Engineer: The target is the head-tail joining protein from Halomonas: MSFSDLSDRLDEAVMEHLADTQSGTYTPATGDPVTLPVIVERDVERTVGGYQGTVVERRTELSVLLADLPDAKRGETITVGSDTWVLETPLANDGRWITWKVKPERP

The starting minibinder is: SLWPLFKELAEAAGLKDFDIEEQKRLLKENPSEFLKNVKAILSKVTKGMSPPRRRFFLRFFDRAARKLAKDEIKDEQAVKIIDEFFEKFLKLQ

Co-folded model of the target and the binder:
């Protein structure tokens, strides 16, 4: 088994077993909405800061496969169930998954 | 349950005699030794991944392992040992 094949199987394990993957609808500025698997991690605490002090940030993170959504932009939305999330800041991109910091469309 | 997934990953890591019931017992009786096995398996299956790829996978494995520990052993000290292990492991990735 090649490393590429194992990597694909691990992505499947994340989607099917390790994460609470849901169906989401991406609404682009132009074009038709797209339905895709979405991982939403609500109210996660991340430590942000440096030598001047530690800041704890509570945020919602949203992860999707880049192949499903290569061109998403800040300000666009993804709707998951009854929640609509606004894409705020890219946090991580491992070449297959992109994770966004998101905020609710209406606070 | 996550135990069939652990067995699958152990086999992918080259462990041909992974026994789910023995590992469940090990988790209860010696959590540190169980986690040593998990570290070996995860290190092997993520070998060759870029650091961001590895961190992504391990984040979700950490969540799943915490849920498993809470559901299976119901021992807060063992859950704490698991939490501390993954915090260290993820920092090194």
């Amino acid at each position: 088994m090649s490393f590429s094949d194992l990597s694909d199987r691990l992505d499947e394990a994340v989607m099917e077993h390790l994460a609470d993957t849901q169906s989401g609808t991406y609404t682009p500025a132009t074009g038709d909405p797209v339905t895709l698997p979405v991982i939403v991690e609500r109210d996660v605490e991340r430590t942000v800061g440096g030598y001047q002090g530690t800041v704890v940030e509570r945020r919602t993170e949203l992860s999707v496969l880049l192949a499903d959504l290569p061109d998403a932009k800040r300000g666009e939305t993804i709707t998951v169930g009854s929640d609509t999330w606004v894409l705020e800041t890219p946090l991580a991109n491992d070449g297959r998954w992109i994770t966004w910091k998101v905020k609710p469309e209406r606070p | 349950s996550l135990w069939p997934l652990f067995k699958e990953l152990a086999e992918a890591a080259g462990l041909k005699d992974f026994d789910i019931e023995e590992q469940k017992r090990l988790l209860k009786e010696n959590p540190s030794e169980f986690l040593k096995n998990v570290k070996a398996i995860l290190s092997k299956v993520t070998k060759g991944m870029s650091p961001p790829r590895r961190r992504f996978f391990l984040r979700f494995f950490d969540r799943a392992a915490r849920k498993l520990a809470k559901d299976e052993i119901k021992d807060e000290q063992a859950v704490k040992i698991i939490d501390e292990f993954f915090e260290k492991f993820l920092k090194l990735q």

Analyst: Every structure and binding effect here is a model's prediction, with nothing measured.

Engineer: What do the binder mutations E8D and P52Q do?

Analyst: They are predicted to impair binding, and the candidate has no reliable placement. Glu8, in helix 1, forms a salt bridge with target Arg9 that the shorter aspartate may struggle to reach. Pro52, in helix 4, has no steady contact to lose.

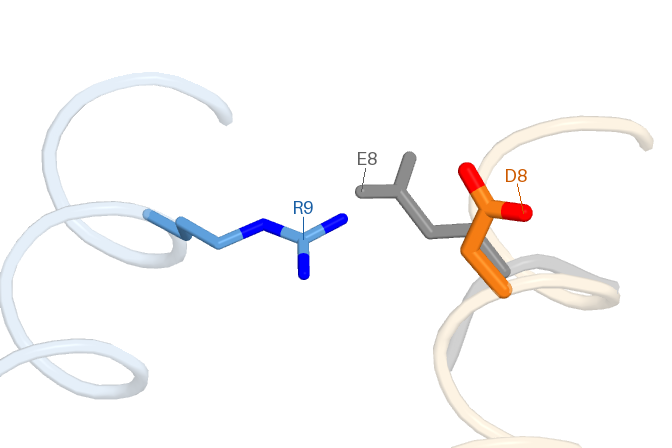
E8D near target Arg9, overlaid on the earlier pose, with the old side chain gray, the new orange and target residues blue. In every panel, a dashed line is a polar contact in that particular model; the description keeps to bonds found in a majority of the models.

Engineer: And R53N with F61Y?

Analyst: Predicted binding is much weaker, with the pose uncertain. Binder Arg53, in helix 4, pairs with target Asp11 and Asp94, salt bridges that neutral asparagine cannot make. Phe61 has no consistent target contact.

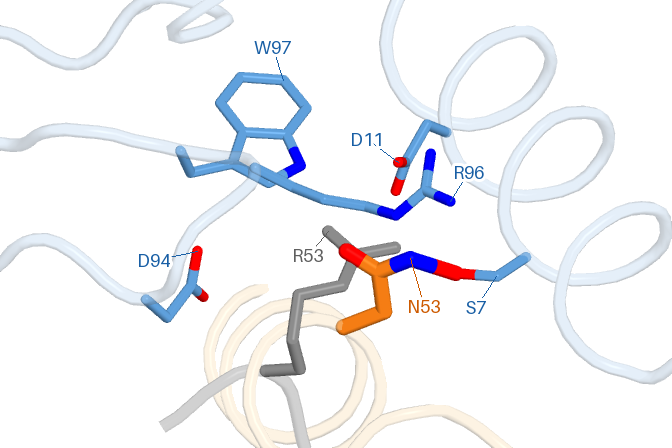
R53N with target Asp11, Asp94 and Arg96.

Engineer: What about L2K and F56Y?

Analyst: They are predicted to be strongly deleterious, leaving no dependable pose. Binder Leu2 makes no steady contact, but Phe56 rests against target Ser63 and Trp97, where an added hydroxyl may be hard to accommodate.

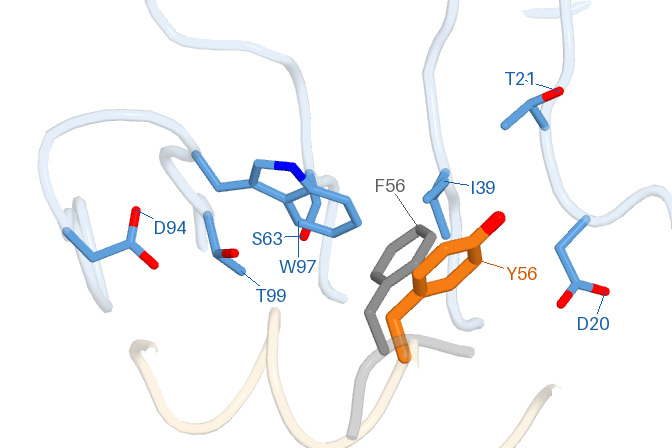
F56Y with target Ile39, Ser63 and Trp97.

Engineer: How do M49I and F61L fare?

Analyst: They are predicted to be neutral, so the starting design remains the current lead. Both positions gain contacts, loop residue Ile49 with target Leu10 and Leu61 with target Leu18. Binder Phe57 meanwhile trades Val14 for Leu18, so this may be rearrangement without net gain.

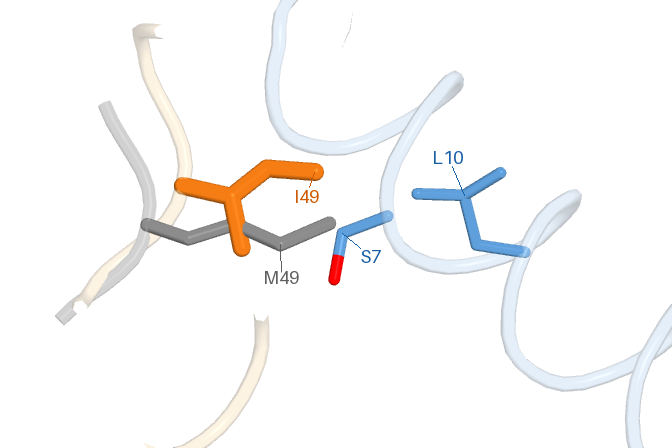
M49I with target Ser7 and Leu10.

Engineer: L5I together with R59L?

Analyst: Predicted affinity is far lower, and the placement is unresolved. Binder Leu5 has no steady contact, whereas replacing Arg59 removes a salt bridge to target Glu41, plausibly the greater cost.

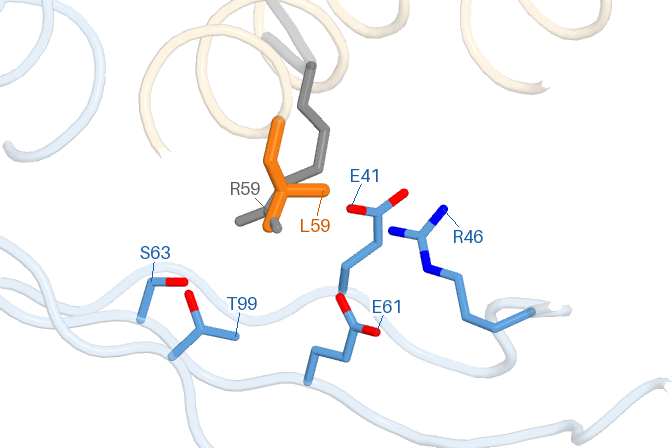
R59L with target Glu41, Arg46 and Glu61.

Engineer: What happens with E8L and F57Y?

Analyst: The pair is expected to reduce affinity, and no clear pose emerges. Leucine cannot bridge to target Arg9. Binder Phe57 lies against target Leu10, Asp11 and Val14, a largely greasy patch that may not suit a hydroxyl.

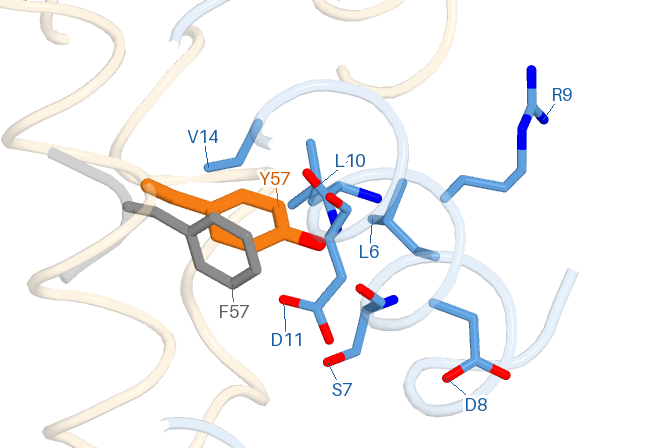
F57Y overlaid on the earlier pose, with target Leu10, Asp11 and Val14.

Engineer: And L5I with F56R?

Analyst: Predicted binding is far weaker, without a trustworthy pose. The binder swaps an aromatic ring for a charge beside target Trp97, probably an expensive thing to bury, though L5I could contribute.

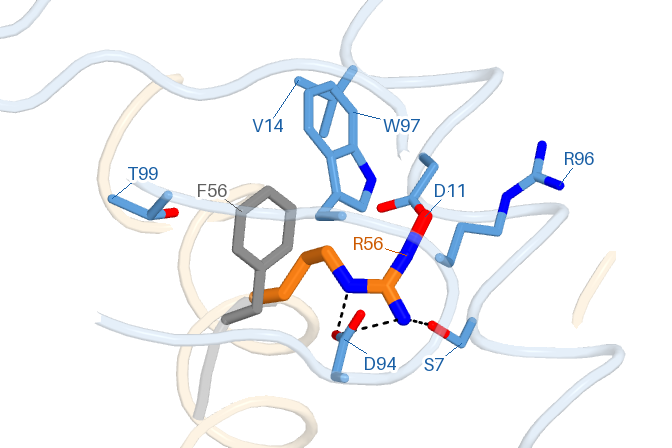
F56R with target Val14, Arg96 and Trp97.

Engineer: What about E8Q and A64V?

Analyst: They are predicted to impair binding severely, and the docking is uncertain. Glutamine keeps Glu8's length but lacks the charge that attracts target Arg9. Binder Ala64 has no steady contact, although branched valine could strain helix 4.

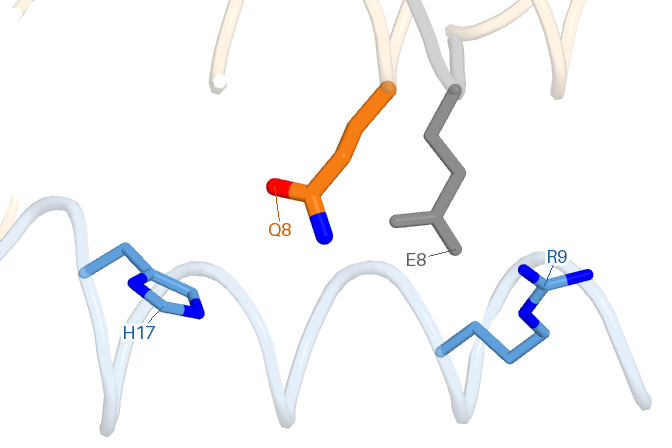
E8Q overlaid on the earlier pose, with target Arg9 and His17.

Engineer: How about L5V and P52T?

Analyst: Predicted affinity is essentially unchanged, so neither is kept. Binder position 5 still lacks steady contact, while Thr52 now meets target Trp97. Arg59 reaches target Leu18 and Arg63 bridges to target Asp20, but Arg53 loses Asp94, perhaps offsetting those gains.

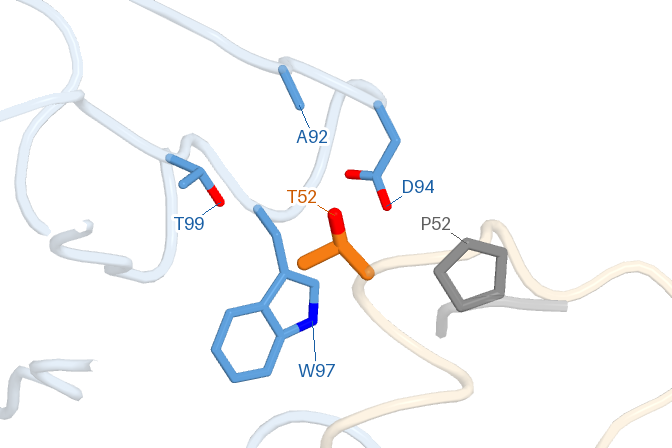
P52T with target Ala92, Asp94 and Trp97, the old binder overlaid on the new pose.

Engineer: R53F with F61E?

Analyst: This candidate is predicted to be highly deleterious and has no settled pose. Phenylalanine cannot replace Arg53's pairing with the target's aspartates, and Glu61 puts a charge where the binder had a hydrophobic ring. Either could be responsible.

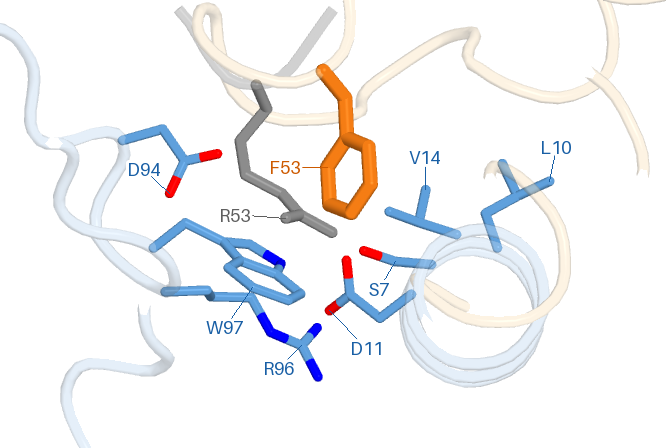
R53F overlaid on the earlier pose, with target Asp11, Asp94 and Arg96.

Engineer: And E8Y with F60N?

Analyst: Predicted binding is weaker, with the placement in doubt. The binder gives up its salt bridge to target Arg9, and small, polar asparagine is probably a poor substitute for Phe60 against target Val14.

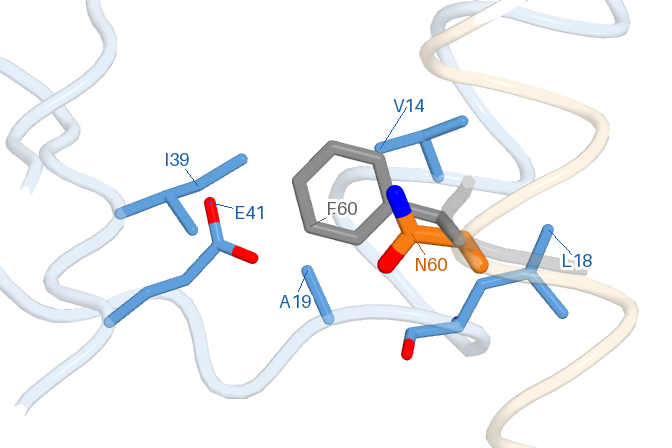
F60N overlaid on the earlier pose, with target Val14 and Leu18.

Engineer: What do P52Q and F56L do?

Analyst: They are expected to enhance affinity greatly, and this becomes the current lead. Binder Gln52 reaches target Ala92 and Thr99, where proline made no steady contact. Leu56 keeps Trp97 and exchanges Ser63 for Leu18 and Ile39, suggesting that a smaller hydrophobe fits better. Binder Arg59 and Phe60 also meet Leu18, while Arg53 loses Asp94 and its packing against Arg96. P52Q appeared earlier in a weaker candidate, but neither mutation is tested alone, so they share the credit.

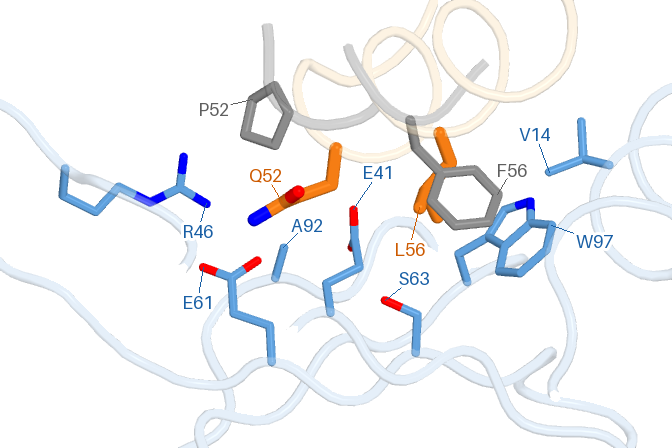
F56L and P52Q with target Val14, Ala92 and Trp97, the old binder overlaid on the new pose.

Engineer: What about R55T and L56E?

Analyst: Predicted affinity is much lower than the current lead's, with no reliable pose. Threonine forfeits binder Arg55's salt bridges to target Glu41 and Glu61. Glu56 brings a charge to the nonpolar patch of target Leu18, Ile39 and Trp97, which is probably costly too.

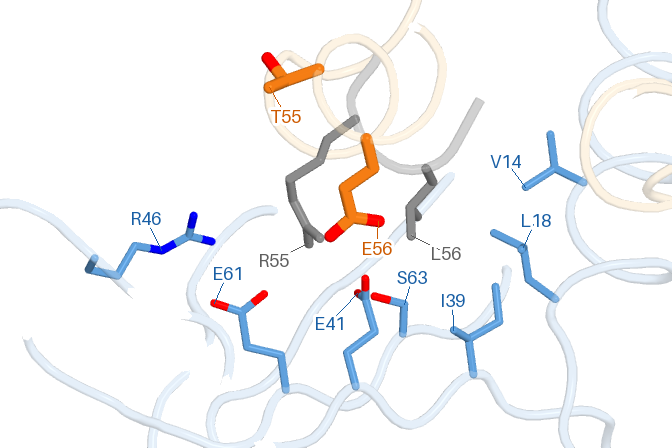
L56E and R55T overlaid on the earlier pose, with target Leu18, Ile39, Glu41 and Glu61.

Engineer: And L56R with R63F?

Analyst: They are predicted to impair binding sharply, leaving the pose undetermined. That same patch appears to suit neither charge. Phenylalanine also cannot make binder Arg63's hydrogen bond to the backbone of target His17.

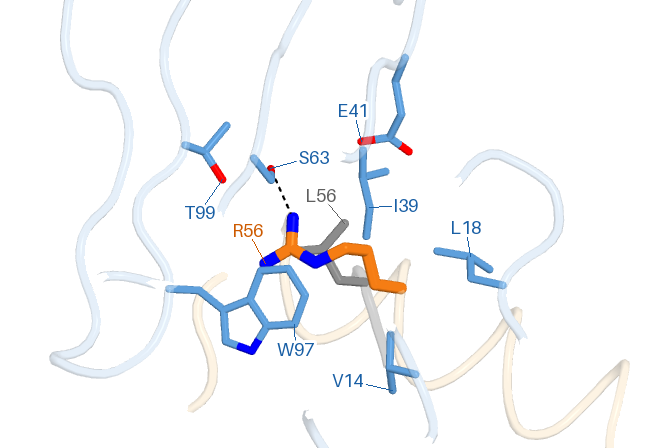
L56R with target Leu18, Ile39 and Trp97.

Engineer: How do L9M and R63E fare?

Analyst: They are predicted to be beneficial, and both join the current lead. Binder Met9 preserves leucine's contact with target Leu10. Glu63 replaces arginine's backbone hydrogen bond by lying against target His17 and hydrogen bonding to it. Carboxylates are good partners for histidine, though methionine may also contribute.

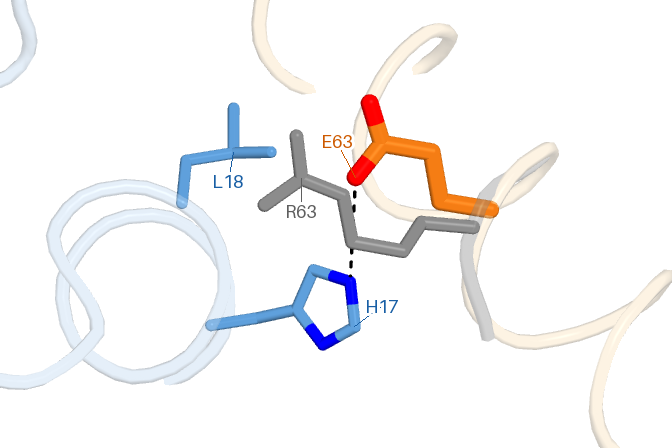
R63E with target His17 and Leu18.

Engineer: M9Q with F60Y?

Analyst: Predicted binding is much weaker, and the placement is unclear. Binder Met9 covers target Leu10, while Phe60 spans target Ala13, Val14, His17 and Leu18. Both mutations add polar groups to mostly nonpolar contacts, where shedding water may go uncompensated.

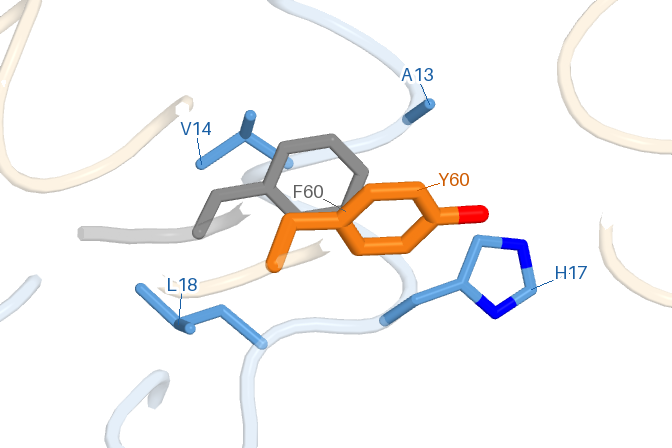
F60Y with target Ala13, Val14, His17 and Leu18.

Engineer: What about A12S and S32D?

Analyst: These are predicted to improve binding and are carried forward. Binder Ala12 sits against target Phe3, whereas Ser12 only grazes Phe3 and Leu6. Position 32, in helix 3, has no steady contact before or after. Leu56 renews its contact with target Leu18, but the contacts offer little explanation for the gain.

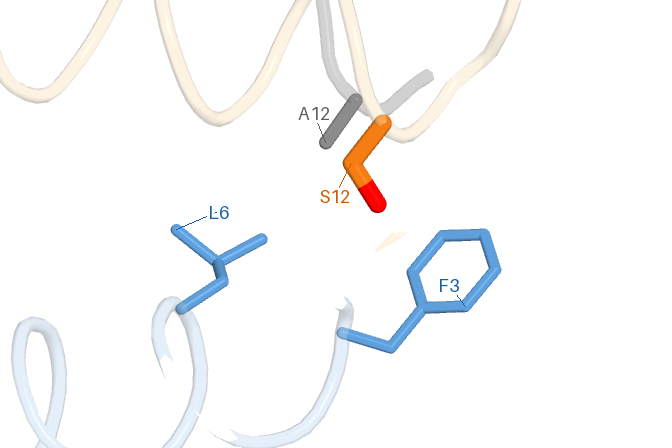
A12S with target Phe3 and Leu6.

Engineer: And V45M with A64T?

Analyst: They are expected to reduce affinity substantially. Binder Val45, in helix 3, skims target Leu10, while methionine settles against Leu6. Position 64 brushes target His17 either way. These contacts do not account for the loss.

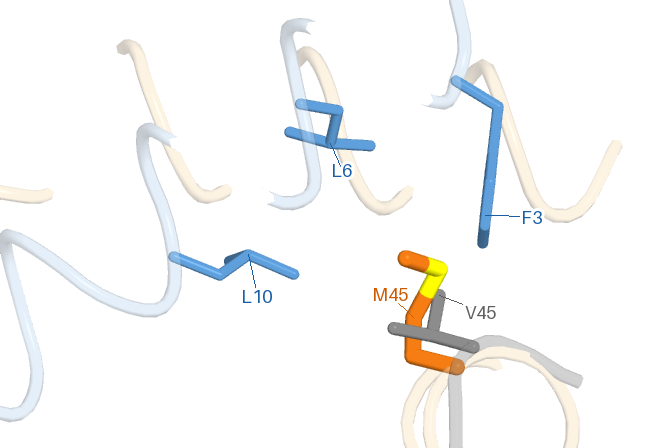
V45M with target Phe3, Leu6 and Leu10.

Engineer: Which design is best overall?

Analyst: The one carrying L9M, A12S, S32D, P52Q, F56L and R63E. Its modelled interface is confident, and its predicted binding is far stronger than the starting design's.

Its sequence is: SLWPLFKEMAESAGLKDFDIEEQKRLLKENPDEFLKNVKAILSKVTKGMSPQRRRLFLRFFDEAARKLAKDEIKDEQAVKIIDEFFEKFLKLQ

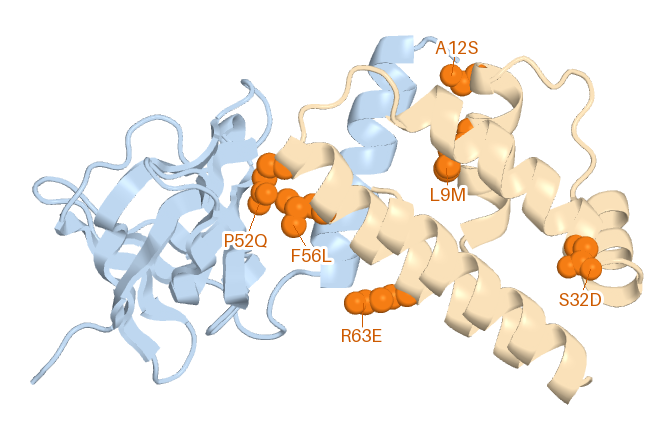
The final complex, with the target pale blue, the binder pale orange and side chains that differ from the start as orange spheres.

Engineer: What does this target want from a binder?

Analyst: The predictions favor a hydrophobic core with polar partners around it, mostly on helix 4. Binder Leu56, Phe57 and Phe60 cover target Leu10, Val14, Leu18 and Trp97, supported by Leu5 and Met9 from helix 1.

Around that core, they favor binder arginines at 53 for target Asp11, at 55 for Glu41 and Glu61, and at 59 for Glu41. Binder glutamates at 8 and 63 suit target Arg9 and His17, while binder Ser50 and Gln52 hydrogen bond to target Asp94 and Thr99.

They disfavor charge at binder position 56, tyrosine at 56, 57 or 60, polar residues at 9 or 60, and giving up the salt bridges at 8, 53, 55 or 59. Because mutations come in pairs, each preference is an inference, and extra contacts alone do not guarantee stronger predicted binding.